# Side-chain substitutions in a minibinder against a DUF3168 protein

A protein surface that mixes hydrocarbon with polar and charged groups poses a double problem: a binder must cover the nonpolar patches while leaving the polar groups either hydrated or paired. The site considered here, on a DUF3168 domain-containing protein from Limosilactobacillus, spread such a mixture across strands, loops and part of a helix.

Target sequence: MPPSVALYSAIVKAINSIGVDTYSASQDIEGMSLPICRVQLLTSSSTNQFSNARQYEHTFQLDVVTAQDGLEQGLIIAYMIMRQLRQITVEGYLAQINGEPSMSSMVDSSTNRILNRQIIRVNYDIIEDTAF

Starting minibinder, 93 residues: GKLTAEVISVTIEPNDDGTYTVTVNVEITDKDDNNKTRRYSATGVFLDDKNPRTTFIYVYDTDTGKLLIIVAVTQDKDGTITTRIYIAKDDNQ

Predicted complex (target, then binder):
Amino acid sequence: MPPSVALYSAIVKAINSIGVDTYSASQDIEGMSLPICRVQLLTSSSTNQFSNARQYEHTFQLDVVTAQDGLEQGLIIAYMIMRQLRQITVEGYLAQINGEPSMSSMVDSSTNRILNRQIIRVNYDIIEDTAF
Amino acid sequence: GKLTAEVISVTIEPNDDGTYTVTVNVEITDKDDNNKTRRYSATGVFLDDKNPRTTFIYVYDTDTGKLLIIVAVTQDKDGTITTRIYIAKDDNQ
């Protein structure tokens, strides 16, 4: 399993533990029941600087989407997600969260609905142990 | 150079802001330099008190500034601390 897929799965599991429906950022959210969370891999890089491991760095964006009157709900969900992101376990890998997740909040009128959106960005450092 | 390393100790201390400082003491042996051994102390951070939690602690050579090893420190659900060591390749001979 690639490290990006393992990390994506761990992030989805963390969000699901809060009880929020999670979708990839490519899915159309029109008509979906809110609240939802969308997940997107933003960047991926790898290094081969170790004799006994490969190291990867991934940045993900998570968008919490709530209805027009749901700003408080969105802020609460985003807070809970950011706490869960500190404790993910990535199957087959060692993973460290790099710093605190960040959050920004906006009103999204790019669809047929006016929505609240909290944008969370999180960075992970991942080590694939190639045996000592 | 061919390095080996051993973790001497791991300590975890709370900070005023709710994070935790993780300190490792390691002994690194350079087999290409007459098995010369040096001790290093380096720190990482846990963001909160909930297990499982992992931090990667980077240990640099004080003379060259190059990365020598990473110590991965994990504390699991039962509080058990485990460590793994990853050895940097020598890019400059």

All structures and outcomes below were computed by a structure prediction model, not measured, and real binding may differ. Each mutant was made from the incumbent, the best design up to that point, and was compared with it. Substitutions were carried forward only when the mutant became the new incumbent.

1. Phe56Trp enlarged a ring on binder strand 4 that lay against target Leu94, Ala95, Gln96, Asp125 and Ile127. The mutant scored far below the starting design. It could not be placed reliably on the target, so no new contacts could be assigned; the indole may have been too bulky for the space.

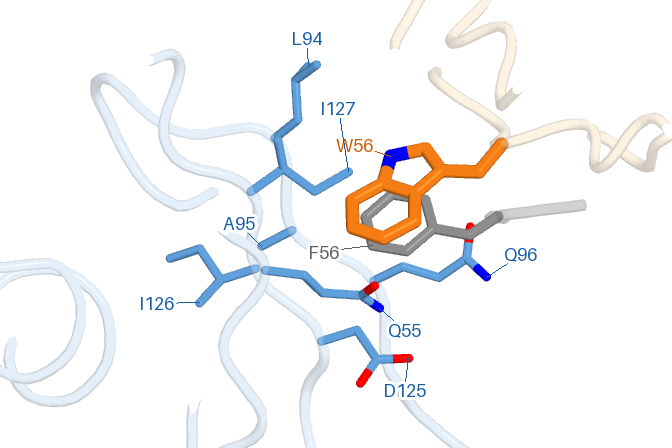
Phe56Trp near target Leu94, Gln96 and Ile127, with the old side chain gray, the new one orange and target residues blue. These views use one predicted model apiece and draw its polar contacts as dashes; the text goes by what most predictions agree on, which may be fewer bonds.

2. Ile70Leu moved the branch point of a side chain on binder strand 5 that touched target Phe50 and Ile127. Predicted affinity increased, and the mutant became the incumbent. Leucine kept both partners, while binder Ala88 lost its contact with target Phe50. The contacts did not explain the gain, although leucine may have fitted the same space more comfortably.

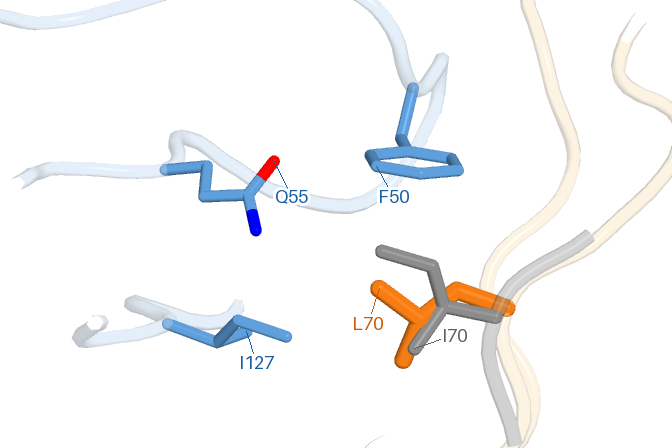
Ile70Leu beside target Phe50, Gln55 and Ile127.

3. Pro52Asn/Tyr86Thr replaced a loop proline that grazed target Gln87 and Thr89, and a strand 6 tyrosine that covered target Phe50, Asn52, Ala53, Leu94 and Ile127 and hydrogen-bonded to Asp129. This mutant was far inferior by the score. The new asparagine bonded to target Thr89, but the threonine reached only Phe50, and several other contacts disappeared. Loss of the broad ring was the likelier cause, though the substitutions were not tested separately.

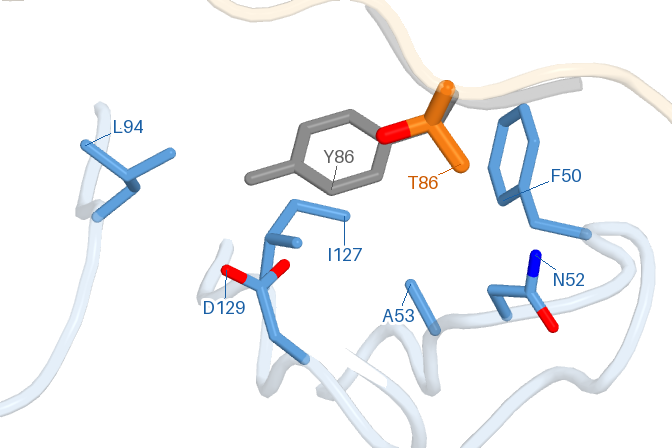
Tyr86Thr with target Phe50, Leu94, Ile127 and Asp129.

4. Asp48Ser/Thr54Gln changed a loop aspartate that formed a salt bridge with target Arg86 and a strand 4 threonine that rested on target Ala95. The mutant scored about level with the incumbent and was not retained. Serine hydrogen-bonded to target Gln87, while glutamine touched target Leu94 and bonded to the Ala95 backbone. Either these contacts offset the lost salt bridge, or the bridge had contributed little.

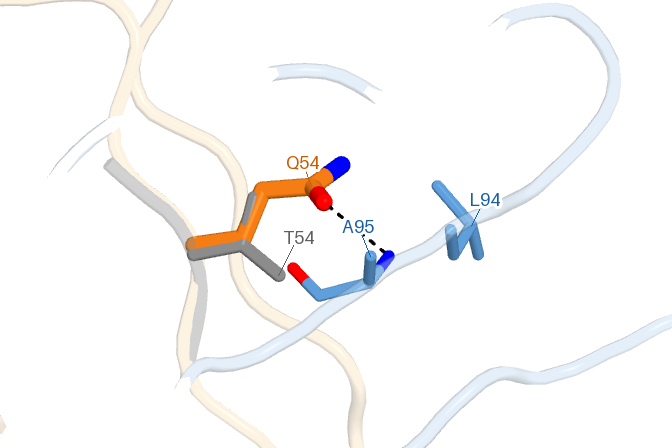
Thr54Gln beside target Leu94 and Ala95.

5. Phe56Leu put a branched aliphatic group in place of the ring spanning target Leu94, Ala95, Gln96, Asp125 and Ile127. The mutant was predicted to bind more weakly. Leucine preserved the backbone hydrogen bond to target Gln96 but packed against only Gln96 and Ile127, suggesting that it covered too little of the patch.

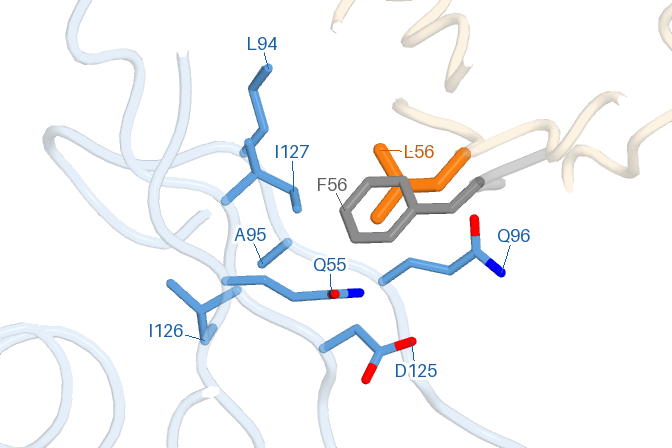
Phe56Leu with target Leu94, Gln96, Asp125 and Ile127.

6. Ile87Tyr altered a residue on binder strand 6 whose backbone hydrogen-bonded to target Ser51 and Asn52. The mutant outperformed the incumbent in silico and replaced it, carrying Ile70Leu along. Backbone bonds to both partners persisted, and binder Asp48 gained a hydrogen bond to target Gln87. The tyrosine ring acquired no contact of its own with the target, leaving the reason for the improvement unclear.

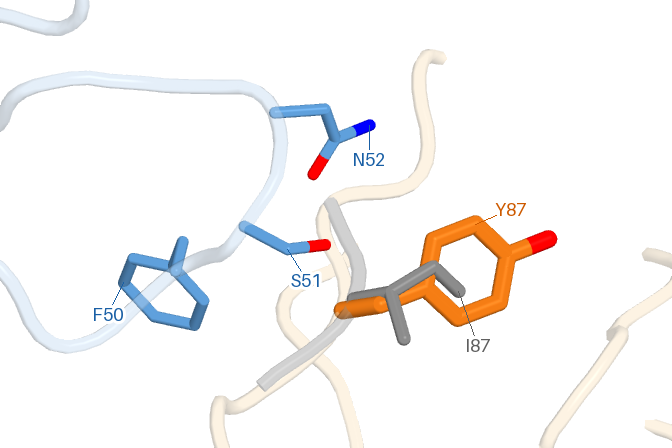
Ile87Tyr alongside target Phe50, Ser51 and Asn52.

7. Tyr86Asn/Tyr87Val removed adjacent binder rings, the first reaching from target Phe50 to Asp129 and the second belonging to the residue paired with target Ser51. Predicted affinity decreased sharply. Valine maintained the backbone pairing, but asparagine touched only target Phe50, and binder Ile85 lost its bond to target Asn52. The resemblance to mutant 3 implicated the loss of Tyr86, although valine may have added to the damage.

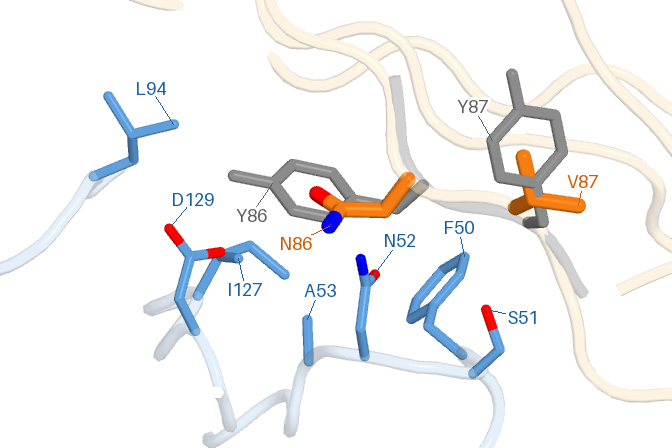
Tyr86Asn/Tyr87Val with target Phe50, Ser51, Asn52 and Asp129.

8. Phe56Gln introduced a flexible amide where the ring had contacted the target strands bearing Leu94 and Ile127. The mutant underperformed in silico. Glutamine touched target Gln96 and Ile127 and hydrogen-bonded to the Asp125 backbone, but did not reach Leu94 or Ala95. Binder Tyr86 also lost its bond to target Asp129. The new polar interaction apparently could not repay these losses.

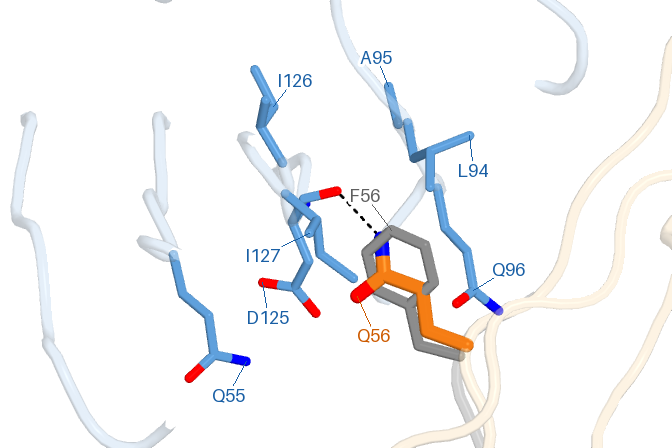
Phe56Gln near target Gln96, Asp125 and Ile127.

9. Phe56Met presented a flexible, nonpolar chain to the ring's partners, target Leu94, Ala95, Gln96, Asp125 and Ile127. The result was inferior by the score. Methionine reached all of these residues, although binder Leu47, Lys50 and Arg84 lost some packing. Touching the same partners was evidently insufficient; a flat, rigid ring probably fitted more closely and gave up less conformational freedom.

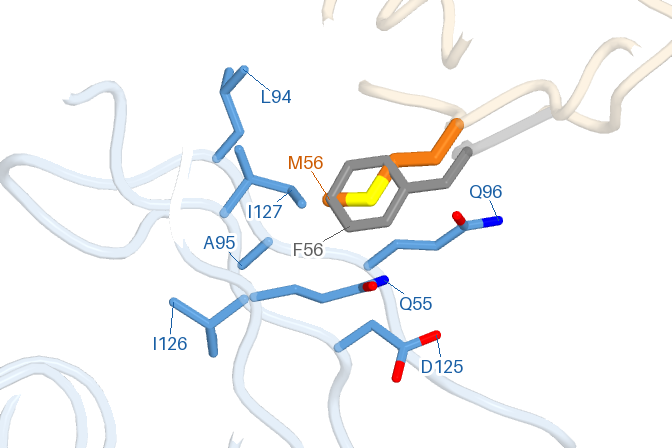
Phe56Met with target Leu94, Ala95, Gln96 and Ile127.

10. Asp48Asn neutralized the binder loop residue that now hydrogen-bonded to target Gln87. Predicted affinity was essentially unchanged, and the incumbent stayed. Asparagine lay against target Arg86 and bonded to its backbone, while binder Pro52 settled against target Thr89. A negative charge therefore seemed unnecessary here.

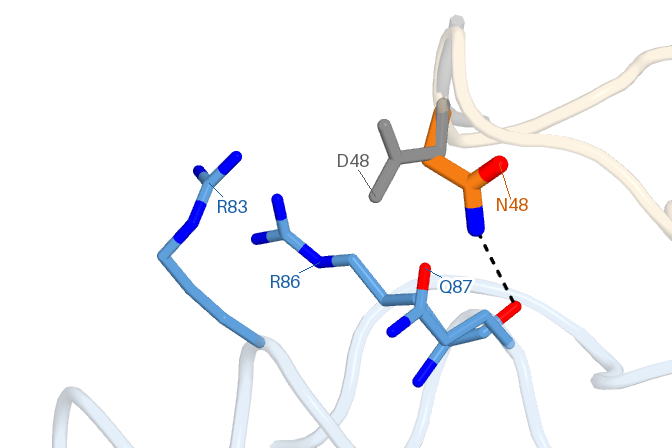
Asp48Asn near target Arg83, Arg86 and Gln87.

11. Phe56Ser left a small hydroxyl-bearing side chain where the ring had covered the target patch around Leu94, Gln96 and Ile127. The mutant was predicted to bind much more weakly. Serine made only hydrogen bonds to target Gln96, and binder Leu47, Arg84 and Tyr86 also lost interactions. Removing so much bulk probably uncovered the patch and loosened its surroundings.

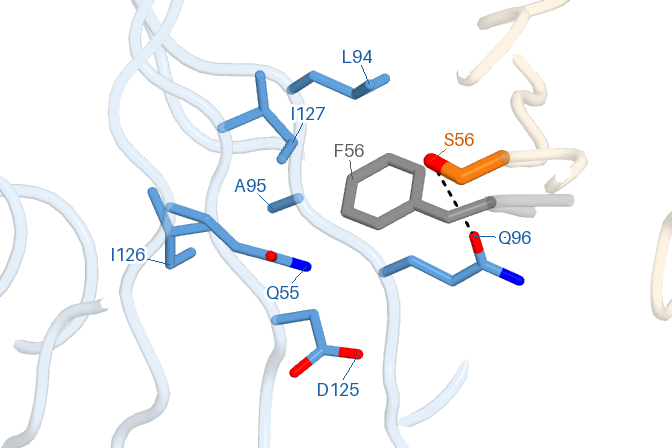
Phe56Ser with target Leu94, Gln96 and Ile127.

12. Thr55Ala/Phe56Leu removed a binder hydroxyl bonded to target Gln96, together with the neighboring ring that extended from target Leu94 to Ile127. The pair scored below the incumbent. Alanine scarcely reached target Gln96, and leucine again packed against only Gln96 and Ile127. Since Phe56Leu alone had produced a similar setback in an earlier incumbent, no separate cost could be assigned to Thr55Ala.

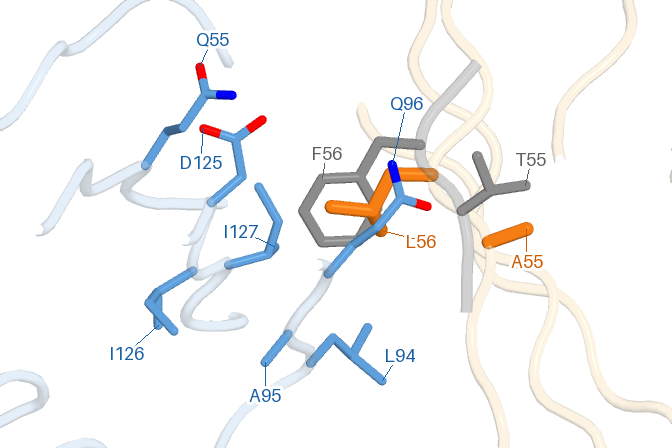
Thr55Ala/Phe56Leu beside target Ala95, Gln96 and Ile127.

13. Asp48Glu/Ala88Ser lengthened the acid bonded to target Gln87 and added a hydroxyl to a loop residue that only brushed target Gln49 and Phe50. The mutant was neither superior nor inferior by the score, and was set aside. Glutamate formed a salt bridge with target Arg86, while serine remained peripheral. Together with mutants 4 and 10, this suggested that binder position 48 could exchange polar partners with little consequence.

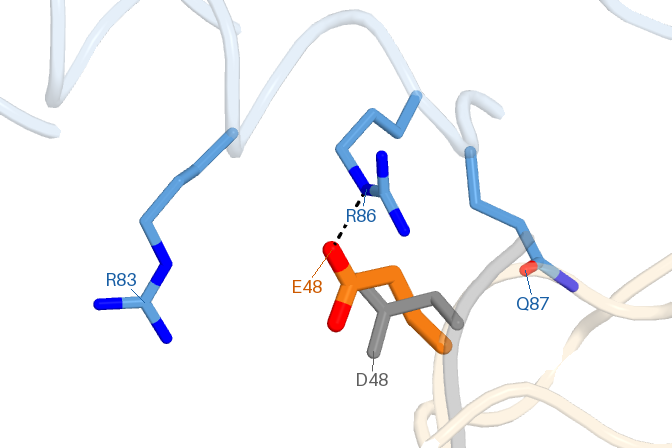
Asp48Glu near target Arg83, Arg86 and Gln87.

14. Tyr87Leu placed an aliphatic side chain on the binder residue whose backbone bonded to target Ser51 and Asn52. Predicted affinity decreased. Those backbone bonds survived, while binder Asp48 lost its bond to target Gln87, an interaction that had seemed dispensable in mutant 10. Tyrosine had thus scored above both isoleucine and leucine, for reasons the contacts did not reveal.

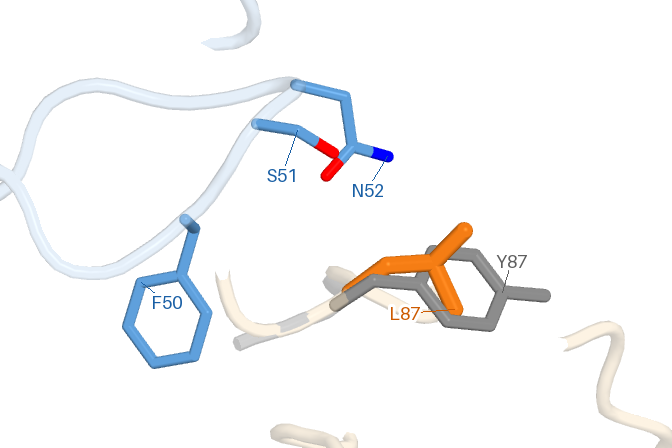
Tyr87Leu alongside target Phe50, Ser51 and Asn52.

15. Phe56Asp substituted a short carboxylate for the ring lying against target Leu94, Ala95, Gln96, Asp125 and Ile127. In silico, the mutant underperformed by a wide margin. Of that residue's contacts, only the backbone bond to target Gln96 remained, and the surrounding losses matched those seen with serine. Lost packing was probably compounded by placing a charge near hydrocarbon and the target's own Asp125.

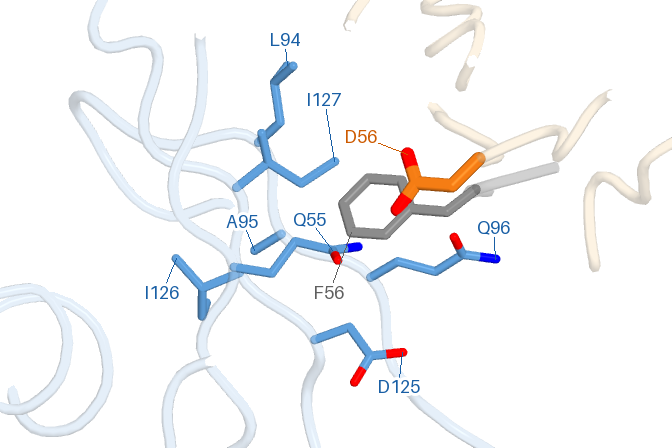
Phe56Asp with target Leu94, Gln96, Asp125 and Ile127.

16. Leu47Tyr/Lys50Arg changed a binder loop in which leucine touched target Ile97 and Glu100, and lysine lay against target Gln87 near the like-charged Arg83. The mutant was predicted to bind more tightly and became the incumbent. Tyrosine kept leucine's partners and added target Gly99, while arginine added a hydrogen bond to the target Arg83 backbone. The backbone of binder Pro52 also bonded to target Gln87, as binder Asp48 traded its hydrogen bond for packing. Broader coverage and new bonds may both have helped, but neither substitution could be credited alone.

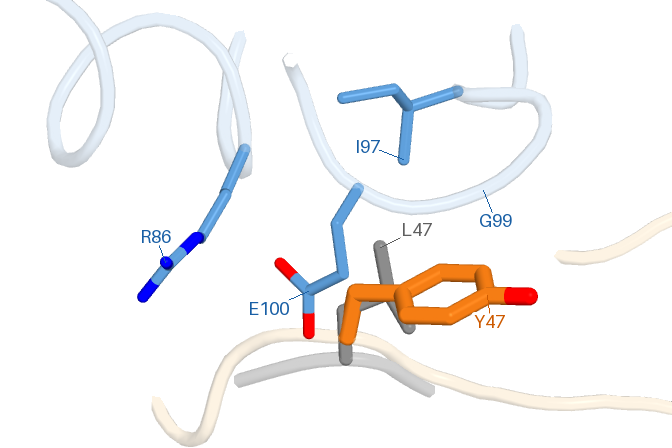
Leu47Tyr beside target Ile97, Gly99 and Glu100.

17. Arg50Leu removed the binder's positive charge near target Arg83, replacing a residue that bonded to the Arg83 backbone and touched target Gln87. The mutant scored below the incumbent. Leucine still touched Gln87, but the hydrogen bond vanished, and binder Asp48, Pro52 and Thr54 lost contacts. Anchoring the loop apparently mattered more than relieving charge repulsion, although this comparison did not establish that arginine surpassed lysine.

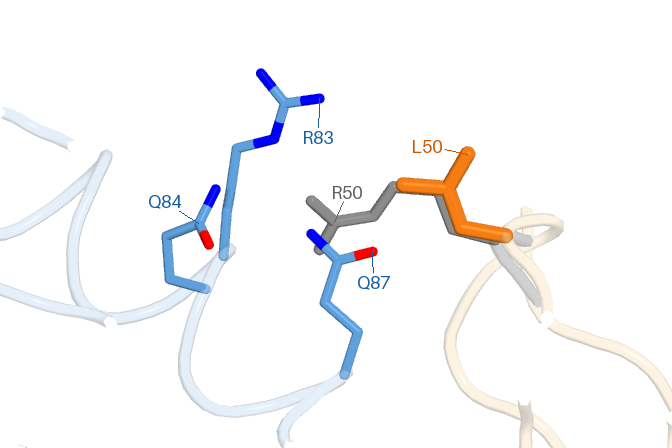
Arg50Leu near target Arg83, Gln84 and Gln87.

The best design overall was mutant 16, which carried Leu47Tyr/Lys50Arg/Ile70Leu/Ile87Tyr. It scored far above the starting design, and its interface was predicted with confidence.

Final sequence: GKLTAEVISVTIEPNDDGTYTVTVNVEITDKDDNNKTRRYSATGVFYDDRNPRTTFIYVYDTDTGKLLILVAVTQDKDGTITTRIYYAKDDNQ

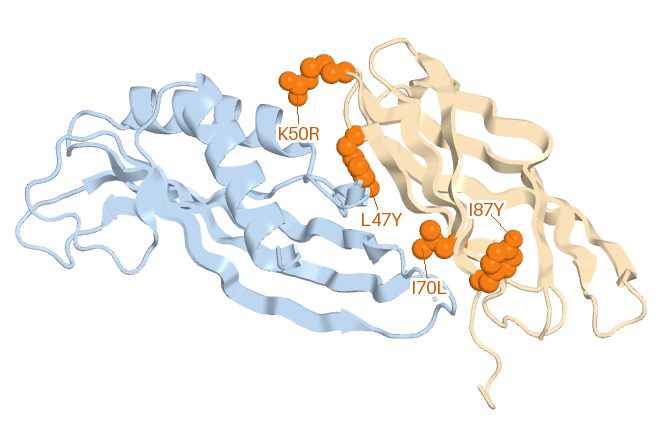
The final complex, with the target pale blue, the binder pale orange and side chains that differ from the start shown as orange spheres.

The predictions favored a binder centered on aromatic rings at positions 56 and 86. Phe56 covered the target strands around Leu94, Gln96 and Ile127, and outscored every replacement tried. Medium-sized leucine, methionine and glutamine were inferior, while small serine, short and charged aspartate, and bulky tryptophan were far inferior. Tyr86 spanned the surface from target Phe50 to Asp129, and both mutants that shortened it fared very poorly, though each carried another substitution.

Around this center, the predictions favored leucine over isoleucine at binder position 70, against target Phe50 and Ile127, and tyrosine at position 87, where the backbone paired with target Ser51. In the binder loop, they favored Tyr47 together with Arg50 and disfavored leucine at position 50, whereas position 48 accepted several polar side chains. The changes to avoid were resizing the ring at position 56 and giving up either central ring for a smaller side chain, even one offering a new hydrogen bond.